# Antibody substitutions against Moesin/ezrin/radixin homolog 1

The starting design is an antibody Fv that sits against a largely helical patch of Moesin/ezrin/radixin homolog 1. All structures and binding changes described here come from computation, not laboratory measurement.

Target sequence: MPKAVNVRVTTIDAELEFAIQPNTTGKQLFDQVVKTIGLREIWFFGLQYTDTKSFSTWLKLNKKVMVQDVKKESPLQFKFRAKFYPEDVAEELIQDITLRLFYLQVLSVDTHDGWTIGKYLNFNCQQQ

Starting design: VH: QVQLQESGPGLVKPSQTLSLTCSFSGFSLSTPGVGVGWIRQPSGKGLEWLAYITSDDKKYYNPSLKSRLTISKDTSKNQVSLKITSVTAADTAVYFCARIVIRVMDYWGQGTLVTVSS VL: DIQMTQSTSSLSASVGDRVTITCRASQRIGSLLAWYQQKPGKAVKLLIYYRRYLQSGVPSRFSGSGSGTDYTLTISSLQQEDFATYFCQQSYSNTFTFGQGTKLEIK

Binder residues are marked HC (heavy chain) or LC (light chain) and numbered sequentially along each chain. Unmarked residues belong to the target.

CDR-H3 covers a hydrophobic surface formed by Y85, V89, F102, Y103, V106 and L107, while CDR-L2 meets the charged D96 and R100. Each step modifies the incumbent, the highest-ranked design so far.

## Step 1: LC R52N

LC R52, in CDR-L2, lies against D96 and forms a salt bridge with it. What happens with asparagine here?

Prediction: The variant ranks lower, and the starting design stays. Asparagine makes no lasting target contact, and LC L32 and LC Y92 lose touch with A90. A short, neutral side chain probably lacks the reach and charge to pair with D96.

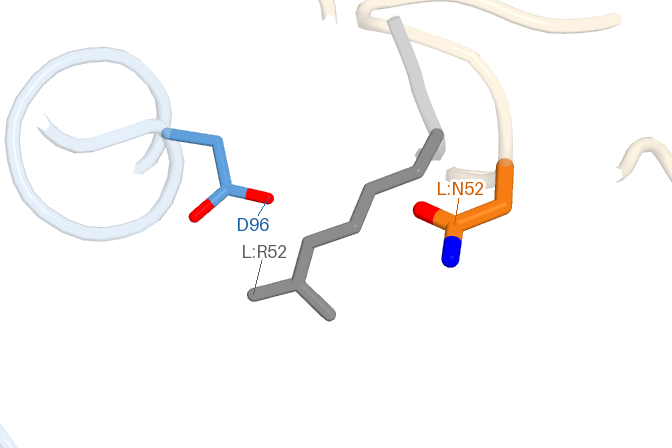
LC R52N near D96, with the old side chain gray, the new one orange and the target blue. Dashes in these pictures mark polar contacts in a single prediction; the text goes by what most predictions agree on, which may be fewer bonds.

## Step 2: LC Y50W

LC Y50, also in CDR-L2, rests against L99, R100 and Y103. How does tryptophan compare?

Prediction: The calculation strongly disfavors it, so tyrosine remains. No reliable binding pose emerges, but the larger ring system may not fit against this helix.

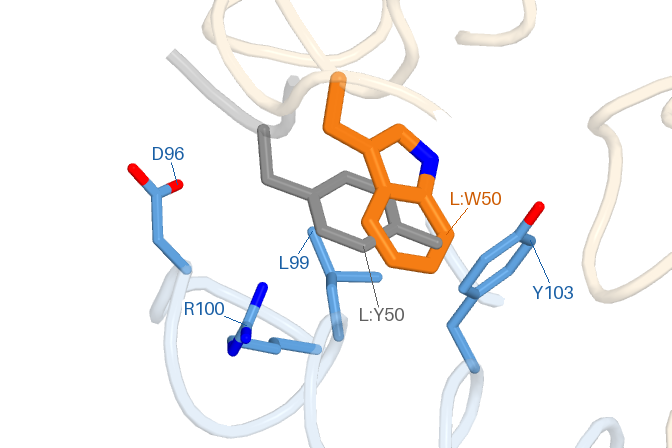
LC Y50W with D96, L99, R100 and Y103.

## Step 3: HC R99M

HC R99, at the base of CDR-H3, only grazes L107. What does methionine do?

Prediction: This design ranks far lower, has no dependable pose and is dropped. So slight a contact does not explain the loss; perhaps arginine supports the loop's shape.

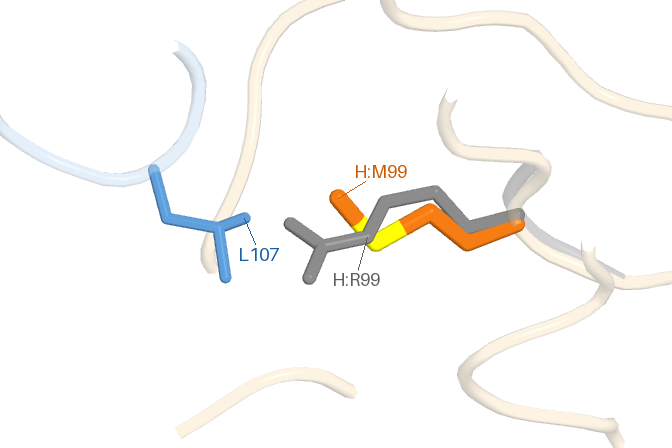
HC R99M near L107, overlaid on the earlier design's pose.

## Step 4: HC V101M

HC V101, in CDR-H3, nestles among Y103, V106 and L107. What if it becomes methionine?

Prediction: The substitution is heavily disfavored, and the binder's placement becomes uncertain. Valine stays. Both are hydrophobic, which suggests that valine's compact, branched shape matters.

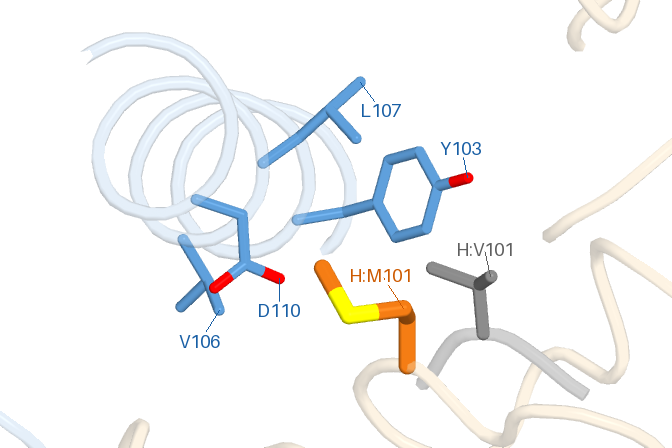
HC V101M with Y103, V106, L107 and D110.

## Step 5: HC I102P + LC L32G

HC I102, in CDR-H3, touches Y85, V89, F102 and V106, while LC L32, in CDR-L1, touches A90 and L99. How do proline and glycine fare in their respective places?

Prediction: Together they rank far lower, with no trustworthy pose, and neither is kept. Proline could distort its loop and glycine removes a hydrophobic side chain, but their effects cannot be separated.

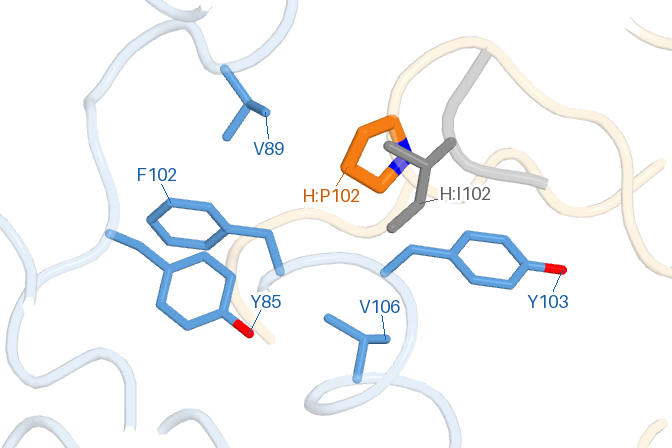
HC I102P with Y85, V89, F102, Y103 and V106.

## Step 6: HC R103H + HC V104Y

In CDR-H3, HC R103 brushes D88 and A90, and HC V104 leans on the target's Y103. What follows from histidine and tyrosine at these positions?

Prediction: The pair is disfavored, leaving the incumbent unchanged. Histidine settles against V89 and A90, but the new tyrosine finds no steady partner. LC N94 gains a hydrogen bond to D88, and LC S31 trades packing against D96 for a hydrogen bond. Meanwhile HC I102 loses Y85, and HC D106 loses its hydrogen bond to Y103. The lost packing may outweigh the gains, though neither substitution can be singled out.

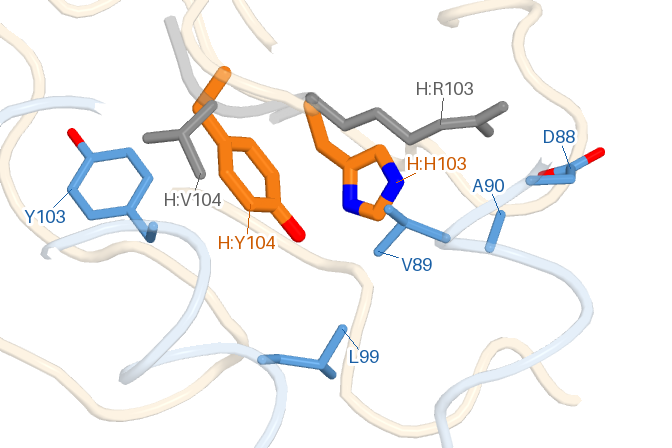
HC R103H + HC V104Y with D88, V89, A90, L99 and Y103.

## Step 7: HC V101W

What does tryptophan do in place of HC V101, the CDR-H3 residue against Y103, V106 and L107?

Prediction: It ranks far below the incumbent and is set aside. The binder cannot be placed with confidence. Taken with the methionine result, this suggests there is little room beyond what valine fills.

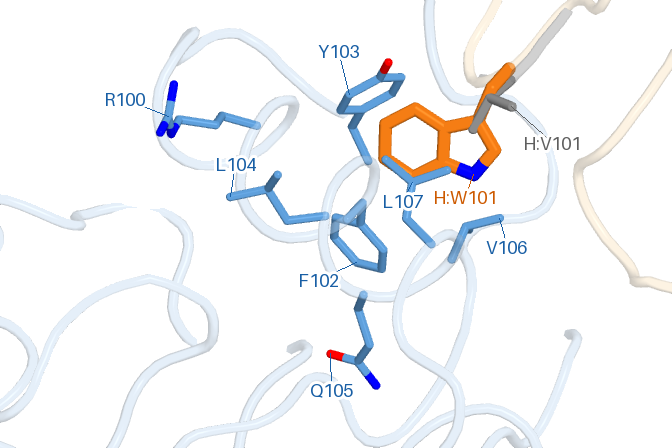
HC V101W overlaid on the earlier design's pose, with nearby target residues including Y103, V106 and L107.

## Step 8: LC Y49E

The framework residue LC Y49 hydrogen-bonds to R100 and lies against Y103. What is the effect of glutamate?

Prediction: Glutamate is strongly disfavored and yields no convincing pose, so tyrosine is retained. A negative charge could in principle pair with R100, but it apparently cannot replace an aromatic ring beside Y103.

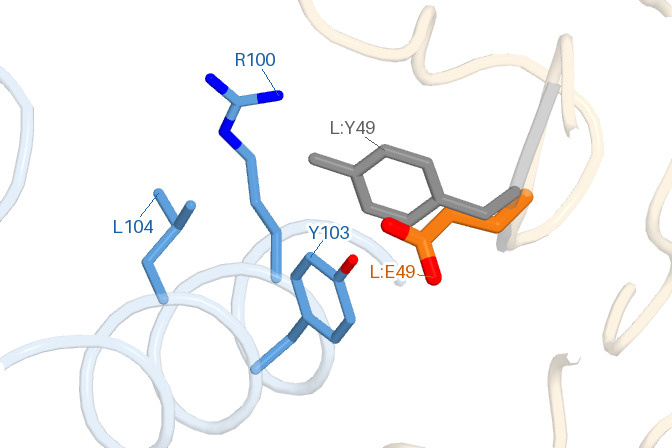
LC Y49E overlaid on the earlier design's pose, with R100, Y103 and L104.

## Step 9: LC L32Y

LC L32 contacts A90 and L99 from CDR-L1. How does tyrosine compare?

Prediction: The variant ranks higher and becomes the incumbent. Tyrosine keeps those contacts, adds V89, and hydrogen-bonds to the backbone of V89 and L93, although HC D106 loses its hydrogen bond to Y103. The likely advantage is a ring that preserves packing while carrying a hydroxyl to accessible backbone groups.

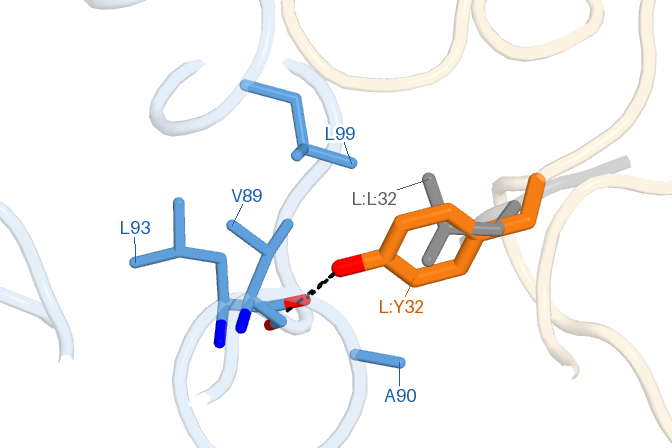
LC L32Y with V89, A90, L93 and L99.

## Step 10: HC I102V + LC Y92R

HC I102 meets Y85, V89, F102 and V106, and LC Y92, in CDR-L3, rests on A90. What if they become valine and arginine?

Prediction: The calculation favors the pair, and both are carried forward. Valine keeps V89, F102 and V106 and exchanges Y85 for Y103, while arginine forms a salt bridge with E91. HC R103 also settles against A90, and LC S31 hydrogen-bonds to the backbone of D96. The gain could reflect repacking, the added charge or both.

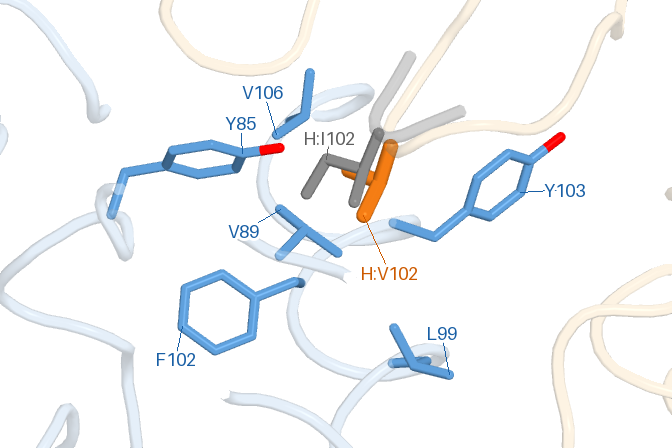
HC I102V with Y85, V89, L99, F102, Y103 and V106.

## Step 11: LC R92K

LC R92 now forms a salt bridge from CDR-L3 to E91. What happens with lysine?

Prediction: The ranking is about the same, and arginine stays. Lysine hydrogen-bonds to the backbone of A90 instead of pairing with E91. That salt bridge therefore seems either modest in value or replaceable.

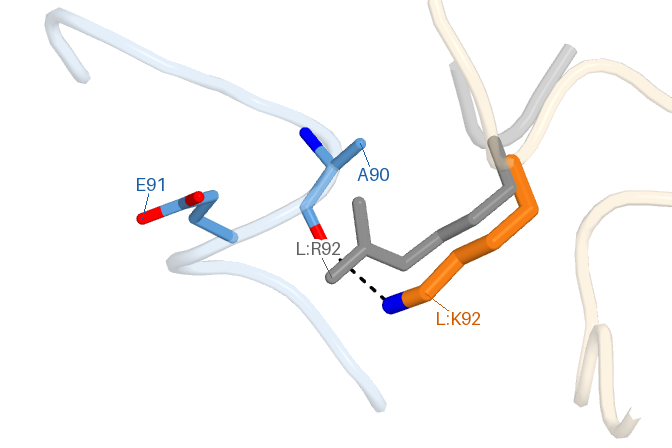
LC R92K with A90 and E91.

## Step 12: LC Q55F

LC Q55, in CDR-L2, hydrogen-bonds to Y103. How does phenylalanine fare?

Prediction: It is roughly level with the incumbent and is not adopted. The ring only skims Y103. HC D106 gains packing and a hydrogen bond with that residue, while HC V102 loses V106. These shifts may offset one another.

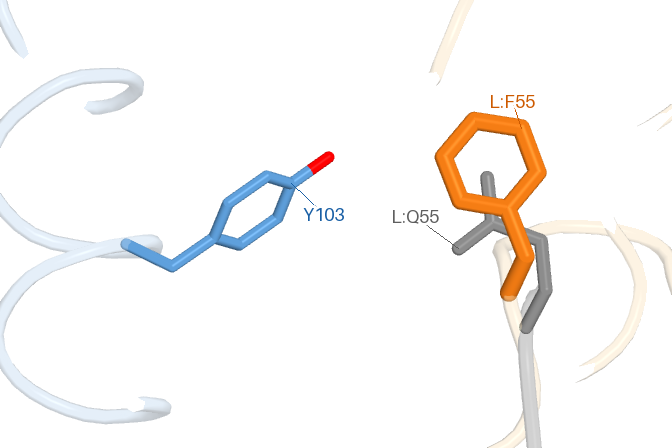
LC Q55F beside Y103.

## Step 13: HC G33L

HC G33, in CDR-H1, makes only faint contact with Y85. What does leucine do here?

Prediction: Leucine is favored and joins the incumbent. It reaches Y85, F102 and V106, while HC V102 gives up its contact with V106. The new side chain probably buries hydrophobic surface that glycine leaves partly uncovered.

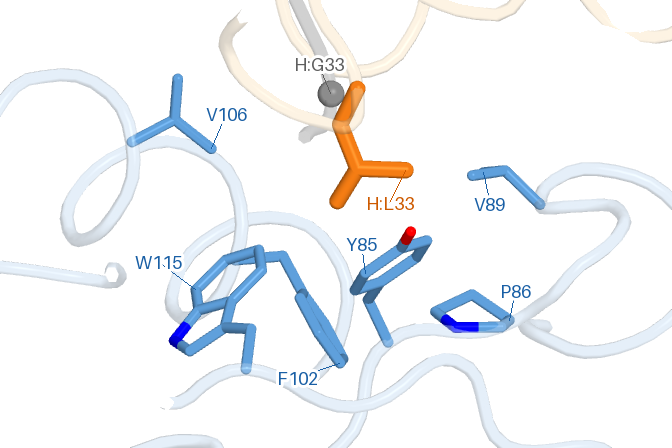
HC G33L with Y85, P86, V89, F102, V106 and W115.

## Step 14: LC Y32R

LC Y32 lies against V89, A90 and L99 and hydrogen-bonds to the backbone of V89 and L93. What if arginine takes this CDR-L1 position?

Prediction: The design ranks lower, so tyrosine remains. Arginine touches L99 and hydrogen-bonds to the backbone of A90 and L93, but the packing against V89 and A90 is gone. LC S31 loses its bonds to the backbone of I94 and D96, and LC R52 loses its packing against D96. Hydrogen bonding here seems to be worth less without the ring's coverage.

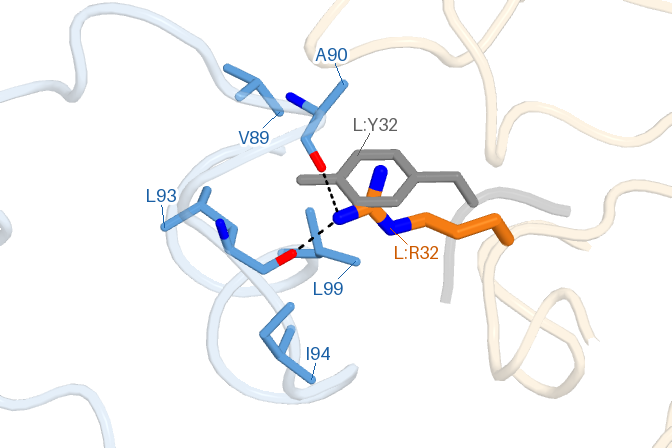
LC Y32R with V89, A90, L93, I94 and L99.

## Step 15: LC R52K

LC R52, in CDR-L2, both touches D96 and pairs with its charge. How does lysine compare?

Prediction: The ranking hardly moves, and the incumbent stands. Lysine preserves the packing and the salt bridge, while the LC S31 hydrogen bond shifts from the backbone of D96 to its side chain. Alongside the asparagine result, this suggests that a long, positive side chain is what counts.

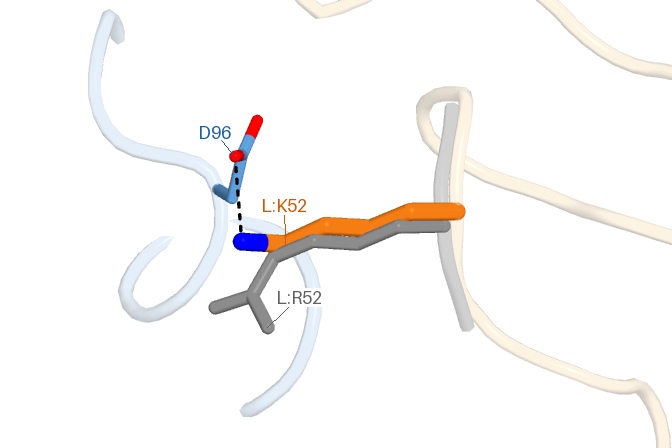
LC R52K beside D96.

## The resulting design

The best design overall carries HC G33L + HC I102V + LC L32Y + LC Y92R. It ranks far higher than the start, and its interface is predicted with confidence.

Final design: VH: QVQLQESGPGLVKPSQTLSLTCSFSGFSLSTPLVGVGWIRQPSGKGLEWLAYITSDDKKYYNPSLKSRLTISKDTSKNQVSLKITSVTAADTAVYFCARIVVRVMDYWGQGTLVTVSS VL: DIQMTQSTSSLSASVGDRVTITCRASQRIGSYLAWYQQKPGKAVKLLIYYRRYLQSGVPSRFSGSGSGTDYTLTISSLQQEDFATYFCQQSRSNTFTFGQGTKLEIK

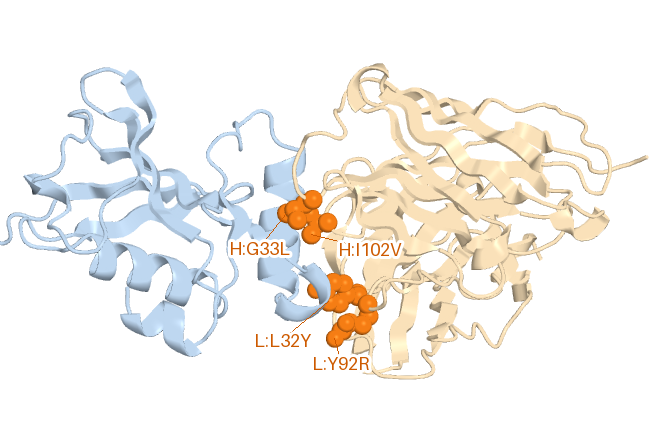
The whole final complex, with the target pale blue, the binder pale orange and the side chains that differ from the start as orange spheres.

## What does this target want from a binder?

The predictions favor closely fitted hydrophobic side chains over Y85, V89, F102, Y103, V106 and L107. HC L33 and the compact HC V101 supply these, alongside HC V102 and HC V104, whose individual contributions are not isolated.

On the light chain, they favor tyrosines: LC Y49 and LC Y50 against R100 and Y103, and LC Y32 where it can combine packing with hydrogen bonds to the target's backbone. Arginine and lysine serve about equally at LC 52, opposite D96, and at LC 92, near E91. LC 55 accepts glutamine or phenylalanine.

The predictions argue against larger residues at HC 101, methionine at HC 99, tryptophan at LC 50, glutamate at LC 49, arginine at LC 32 and asparagine at LC 52. They also disfavor HC I102P + LC L32G and HC R103H + HC V104Y as pairs. Added bulk is favored where there appears to be surface left to cover, and disfavored where the fit already looks close.